Design review of a minibinder against creatinine amidohydrolase

The target was creatinine amidohydrolase from Actinomycetes.

Target sequence: MSDIASSIARQGIRALIIVNGHGGNYVLANCVQELNAHGPIRAGLYPAREDWADARKAAGIVSSSHEDMHAGELETSIVLAYSPGAVRAGWESADHLSGDRRYLTTLGIGAYTNSGVIGRPSLATADKGNAVLSYLGQSAGRLINLVTAQAD

Starting binder sequence: SSSIEEAFREVQERAEEIDENPDDDDDRSAFLAYLILLGILAAMLKQFGDSDENFQFIFSPPSSS

Here is the predicted structure of the unmutated complex.
Amino acid sequence: MSDIASSIARQGIRALIIVNGHGGNYVLANCVQELNAHGPIRAGLYPAREDWADARKAAGIVSSSHEDMHAGELETSIVLAYSPGAVRAGWESADHLSGDRRYLTTLGIGAYTNSGVIGRPSLATADKGNAVLSYLGQSAGRLINLVTAQAD
Amino acid sequence: SSSIEEAFREVQERAEEIDENPDDDDDRSAFLAYLILLGILAAMLKQFGDSDENFQFIFSPPSSS
């Protein structure tokens, strides 16, 4: 990460926005903190946990973030809005909940789901996905402005 | 072209590579992550498409082999 930041700064770039489609990456969050503490550029990580929570609320996502872990209501809604042809047939019947995932890190997701789904894709709609994406596009602007102002 | 547009094209290329050879659960998970990223980047382009800003987007798929 540090070598990448140095290369970017040499190109005259002062700000770095890291876009992550999957929340809860503590390793990536720590990397961003180190870049901001020591590096020649200002970095931001987007979306943050709070951005996802606000997007869920704005879109009326029913599932909690805990039950909606993978390919559930939120993510299926986004794909229905963005690229509906990419949603696999049978998605409406693919609901699978696995609330107790205490050993997830040790056993992997395959121990908790056969299909790769943990959530309720049956609740997904394109309208919810459009609302999530609309919120995220607008909220990204606040982070972009903050990071570019700090790089000055 | 903007750095958002460049990030979009790069993610699109990665998604197309996986879609051509979706052989296992890791590829399917990565494909979903790239589709989510494409949706976010498209929404950002709609919001900021012609911005001339000196910043860079990097994306991190949740799992890549």

All structures, and all judgments of whether a substitution strengthened, weakened or preserved binding, were computed rather than measured.

The first design changed binder Ile40 to Pro and Phe55 to Asp. Ile40, in the second helix, had rested against target Pro47, Trp52 and Leu136, and Phe55, in a loop, against target Ala15 and Ile144. Together the substitutions sharply lowered predicted affinity, and the starting binder remained the baseline. No reliable bound structure emerged. Proline probably disrupted the helix and aspartate put a charge on a nonpolar patch, though their effects could not be separated.

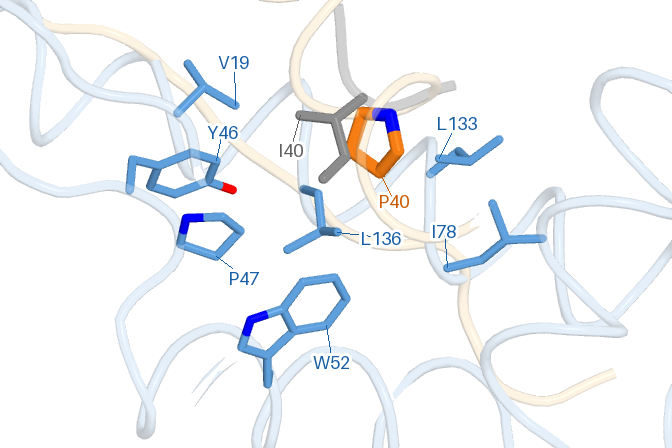
Binder Ile40 to Pro, overlaid on the baseline pose near target Pro47, Trp52 and Leu136, with the old side chain gray, the new one orange and target residues blue. Throughout, dashed lines are the polar contacts of just the one model drawn; the text counts only contacts that most of the models share.

The next design changed binder Ile36 to Leu, Leu38 to Lys and Phe55 to Asn. On the second helix, Ile36 had touched target Gly21, Glu75 and Ile78, and Leu38 target Tyr82, while Phe55 had covered its nonpolar patch. These substitutions likely made a much looser binder than the baseline, and its placement was uncertain. Trading hydrophobic side chains for polar ones was a plausible cause, as was the altered branching at position 36.

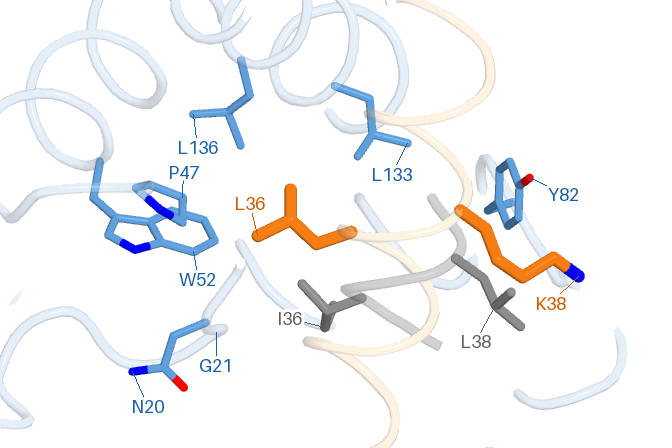
Binder Ile36 to Leu and Leu38 to Lys, with target Gly21, Trp52 and Tyr82.

Binder Ala33 to Glu was paired with Ser60 to Ala. Helical Ala33 had made no lasting contact, while Ser60, just past the binder's strand, had shared a backbone hydrogen bond with target Val19. Predicted target engagement improved, and this design became the baseline. Glu33 lay against target His22, and Ala60 kept the backbone bond while also touching target Asn20. Added packing at either site may have outweighed the loss of contact between binder Ala42 and target Tyr82.

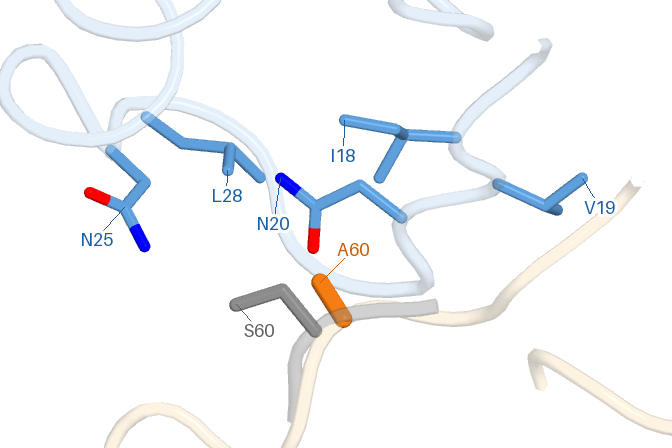
Binder Ser60 to Ala, with target Val19, Asn20 and Leu28.

Binder Leu37 to Ala came with Phe59 to Ala. Helical Leu37 had covered target Val19, Asn20 and Gly21, whereas Phe59, in the strand, had only grazed target Val19. The pair lowered computed affinity and was dropped. Ala37 no longer reached target Gly21, and Ala59 remained marginal. Elsewhere, contacts were both gained and lost, with binder Leu41 leaving target Val19. The shorter side chain at 37 probably left the helix less well seated.

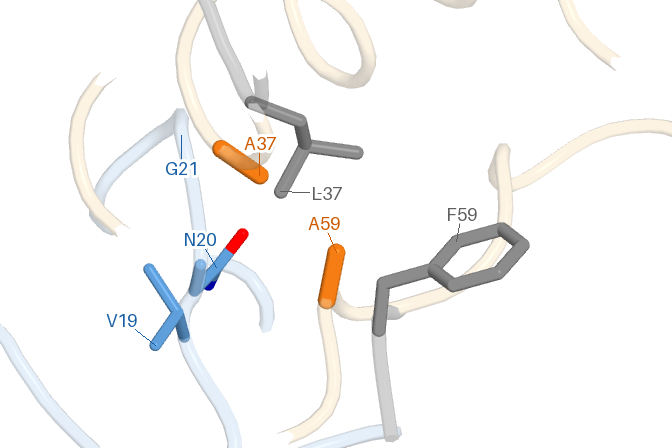
Binder Leu37 to Ala and Phe59 to Ala, with target Val19, Asn20 and Gly21.

Another design changed binder Phe48 to Ile and Phe57 to His. Phe48, late in the second helix, had lain across target Ala140, Gly141 and Ile144, and Phe57, in the strand, had met target Ile17 and Ile144. The result was expected to bind far more loosely than the baseline, and no dependable complex was obtained. Losing both phenyl rings around target Ile144 may have thinned the hydrophobic cover there.

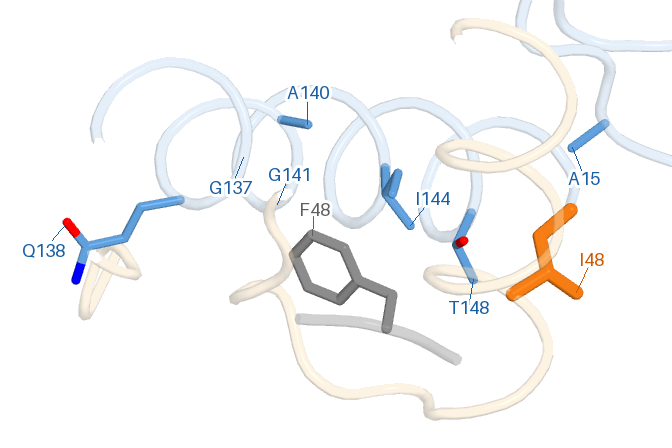
Binder Phe48 to Ile, overlaid on the baseline pose near target Ala140, Gly141 and Ile144.

Binder Glu33 to Ala, Gly39 to Val and Phe57 to Tyr followed. Glu33 had touched target His22, helical Gly39 had brushed target Tyr82 and Leu133, and Phe57 had met target Ile17 and Ile144. Modelled engagement fell far below the baseline, leaving the new contacts unresolved. Valine may have crowded the helix against the target, but removing the Glu33 contact or burying a tyrosine hydroxyl could also have mattered.

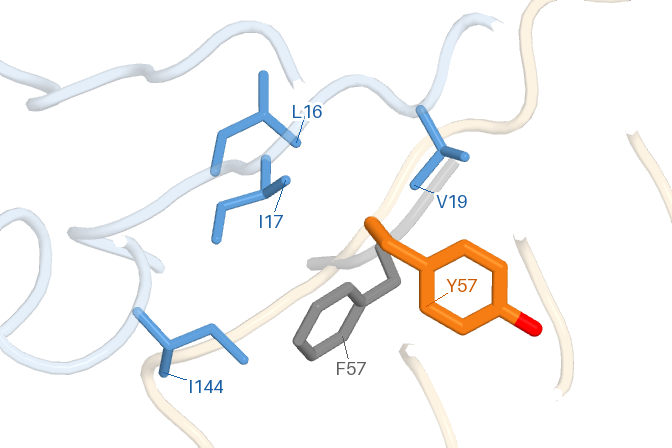
Binder Phe57 to Tyr, with target Ile17, Val19 and Ile144.

The binder's second helix then received Gly39 to Lys, Ala43 to Ile and Met44 to Tyr. Gly39 had sat near target Tyr82 and Leu133, Ala43 against target Leu133, and Met44 against target Val19 and Ala140. The set greatly reduced predicted affinity, and the binder could not be placed with confidence. Every substitution added bulk, which suggested that this helix face had little spare room.

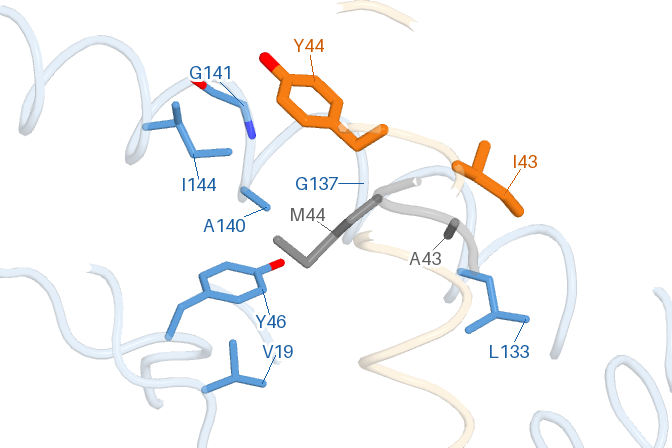
Binder Met44 to Tyr and Ala43 to Ile, with target Val19, Leu133 and Ala140.

Binder Phe48 to Trp was combined with Ile58 to Leu. Phe48 had covered target Ala140, Gly141 and Ile144, and Ile58, in the strand, target Leu16 and Ile18. The design was predicted to be about as tight as the baseline, which was retained. Trp48 gave up target Ala140 but hydrogen bonded to the backbone of target Gly137. Leu58 lost target Ile18 but kept the backbone bonds to target Ile17 and Val19. Preserving an aromatic ring and the strand pairing apparently sufficed.

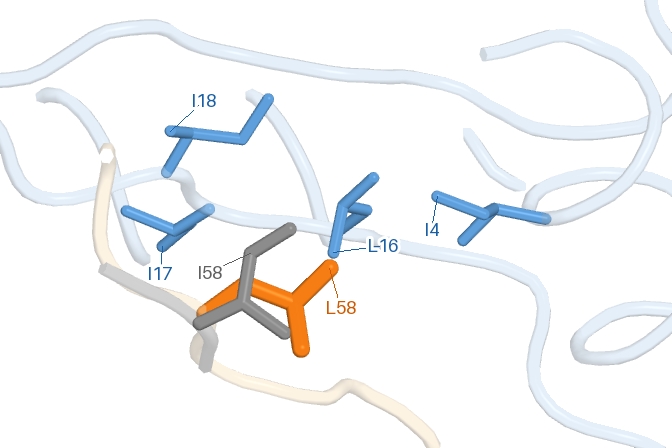
Binder Ile58 to Leu, with target Leu16, Ile17 and Ile18.

Next came binder Arg28 to Trp, Leu37 to Phe and Gln56 to Ile. Helical Arg28 had been near the like charge of target Arg88, Leu37 on target Val19 through Gly21, and Gln56, in the strand, on target Ile13 and Leu16. The computed effect on engagement was a large reduction, with no trustworthy pose. Any relief of charge repulsion was perhaps outweighed by the poor fit of larger rings at 28 or 37.

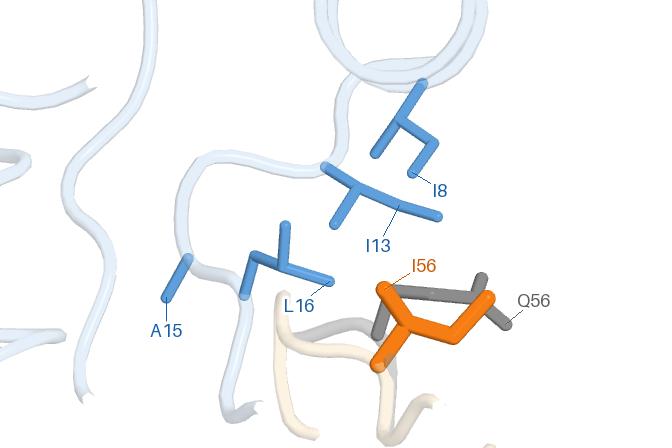
Binder Gln56 to Ile, with target Ile8, Ile13 and Leu16.

A further design changed binder Ala42 to Pro, Phe48 to Gln and Phe59 to Tyr. Ala42 and Phe59 had only skimmed target Tyr82 and Val19, respectively, while Phe48 had lain on the target helix around Gly141. These substitutions cut predicted affinity steeply, and no convincing complex formed in the model. A proline within the helix and a polar replacement for Phe48 were both reasonable suspects.

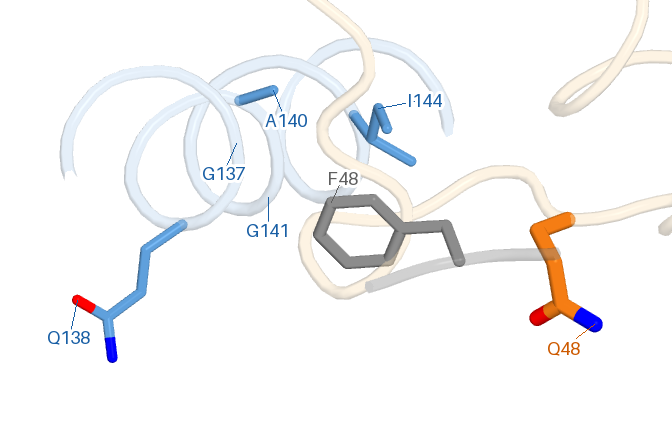
Binder Phe48 to Gln, overlaid on the baseline pose near target Ala140, Gly141 and Ile144.

Binder Phe8 to Met, Leu41 to Met and Ile58 to Tyr were tried together. Phe8, in the first helix, had touched target Tyr82, Leu41 target Val19, and Ile58 target Leu16 and Ile18. Modelled binding was neither appreciably tighter nor looser, so the baseline stood. Both methionines made little contact, while Tyr58 kept the backbone bonds and touched target Ile18. New packing of binder Phe31 on target Ala86 and binder Ala42 on target Tyr82 may have compensated.

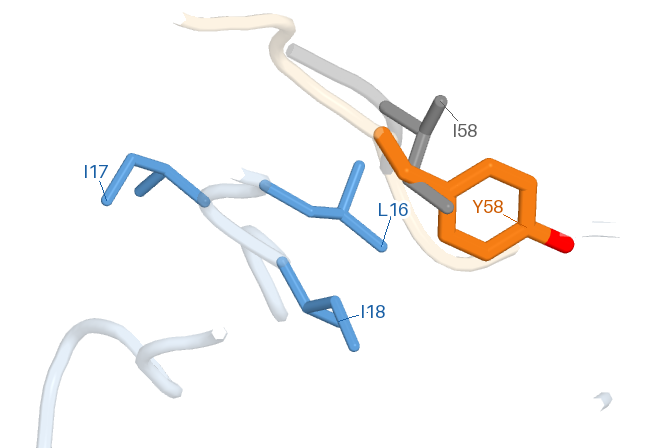
Binder Ile58 to Tyr, with target Leu16, Ile17 and Ile18.

The following design changed binder Arg28 to Trp, Leu32 to Ser and Gly39 to Phe, all in the second helix. Arg28 had neighbored target Arg88, Leu32 had touched target Ala71, and Gly39 had grazed target Tyr82 and Leu133. Predicted engagement was greatly reduced, and the bound arrangement was unclear. As with valine and lysine, crowding at 39 was a possible cause, although that position was never changed alone.

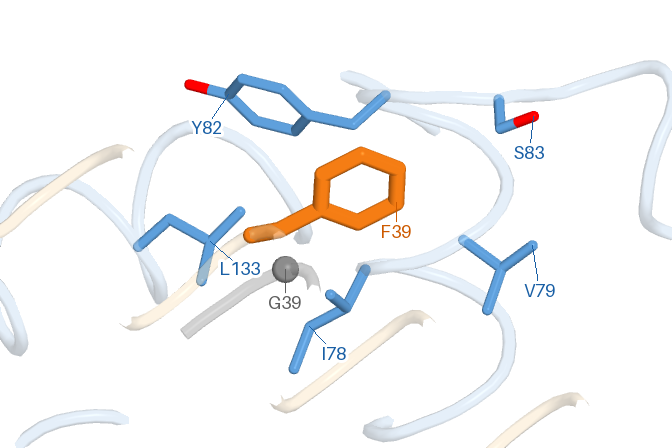
Binder Gly39 to Phe, with target Ile78, Tyr82 and Leu133.

Binder Ser29 to Val was joined by Leu41 to His and Phe55 to Met. Helical Ser29 had hydrogen bonded to target His70, Leu41 had touched target Val19, and Phe55 target Ala15, Ile144 and Thr148. The combination lowered expected affinity severely and gave no reliable contacts. Valine could not supply the side-chain hydrogen bond, histidine brought polarity to a nonpolar site, and methionine lacked the ring. Any of these might have contributed.

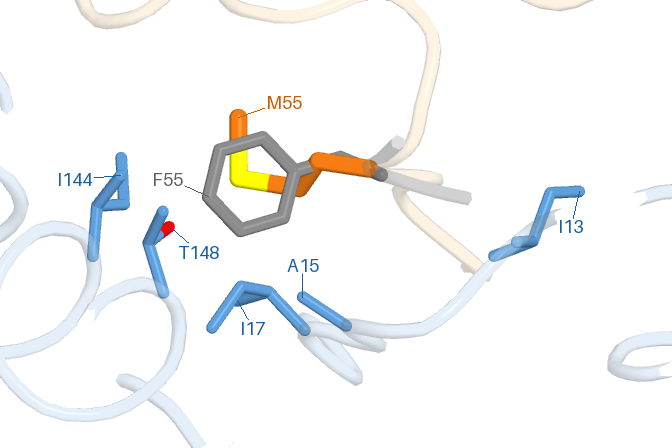
Binder Phe55 to Met, with target Ala15, Ile144 and Thr148.

Then came binder Asp23 to Lys, Leu32 to Arg and Gln56 to Ala. Asp23, in a loop, had lacked a steady partner, Leu32 had touched target Ala71, and Gln56 target Ile13 and Leu16. The design was predicted to be a tighter binder and became the baseline. Arg32 still touched target Ala71 and added a salt bridge to target Glu75. Ala56 met target Ile8 and Ile13 with its backbone bonds intact, and Lys23 stayed unengaged. The salt bridge was a plausible source of the gain, but was not tested separately.

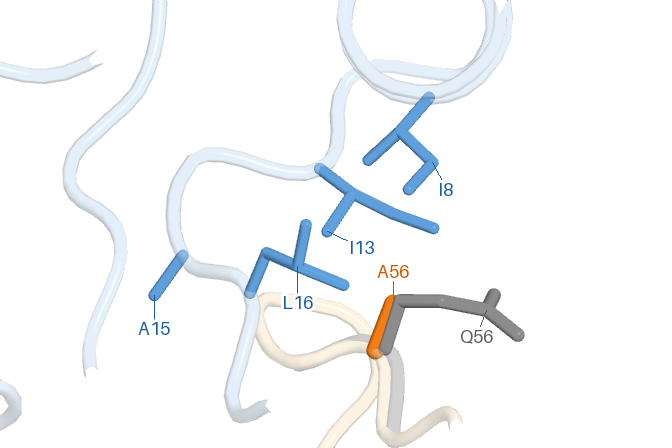
Binder Gln56 to Ala, with target Ile8, Ile13 and Leu16.

Binder Ser29 to Gln, Asn54 to Lys and Phe57 to Val were made next. Ser29 had no stable contact in this baseline, Asn54, in a loop, had made backbone bonds to target Arg14 and Ala15, and Phe57 had touched target Ile17 and Ile144. Computed engagement improved, and all three were carried forward. Gln29 hydrogen bonded to target His70, perhaps through its longer reach, and binder Phe8 regained target Tyr82. Lys54 and Val57 made only glancing contacts, which did not explain the gain.

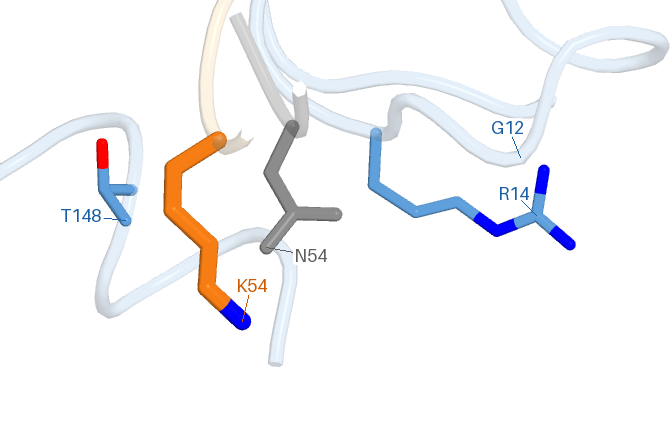
Binder Asn54 to Lys, with target Gly12, Arg14 and Thr148.

Binder Ser2 to Phe was combined with Asp25 to Leu and Ala42 to Lys. Neither Ser2, near the chain's start, nor Asp25, early in the second helix, had held a contact, and Ala42 had brushed target Tyr82. The substitutions raised predicted affinity and were kept. Phe2 lay against target Ile4, Ser7, Ile8 and Gln11, Leu25 reached target Ile109 and Gly116, and Lys42 remained peripheral. New hydrophobic packing at the edges probably outweighed contacts lost by binder Phe8, Ala43 and Met44.

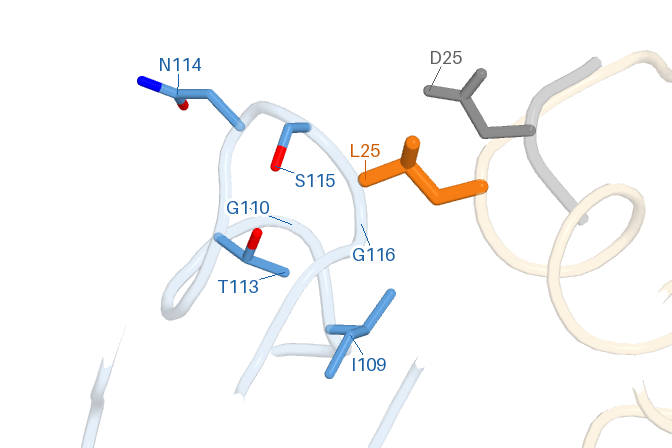
Binder Asp25 to Leu, with target Ile109, Gly110 and Gly116.

That design was the best overall, with a confidently modelled interface and far better predicted binding than the start.

Final binder sequence: SFSIEEAFREVQERAEEIDENPKDLDDRQAFREYLILLGILKAMLKQFGDSDEKFAVIFAPPSSS

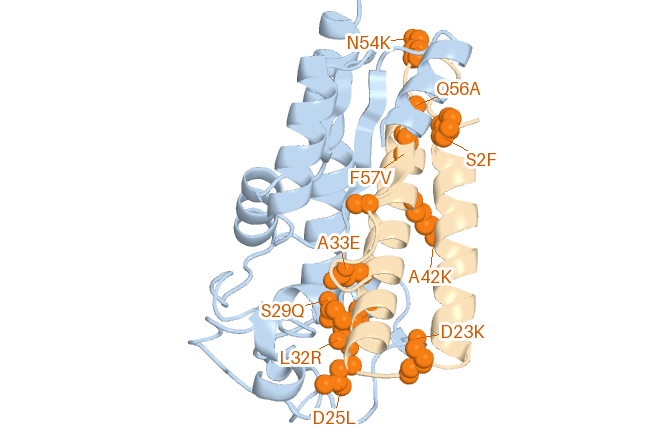
The final complex, with the target pale blue, the binder pale orange and side chains that differ from the start as orange spheres.

The predictions favored a binder that paired its strand with the target's and laid a hydrophobic helix alongside. Binder positions 56, 58 and 60 made backbone bonds to target Ala15, Ile17 and Val19. Alanine suited 56 and 60, 57 accepted valine, and 58 accepted isoleucine, leucine or tyrosine. Aliphatic binder residues Leu35, Ile36, Leu37, Leu38 and Ile40 formed the core, with aromatic rings at 48 and 55 covering target Ile144.

Around that core, the favored binders carried Arg32 and Gln29 near target Glu75 and His70, Glu33 against target His22, and hydrophobic Phe2 and Leu25 near target Ile8 and Ile109. The predictions disfavored designs with proline in the second helix, a larger residue in place of binder Gly39, alanine or phenylalanine at 37, or no aromatic ring at 48 or 55. Because substitutions always came in groups, each of these preferences remained an inference.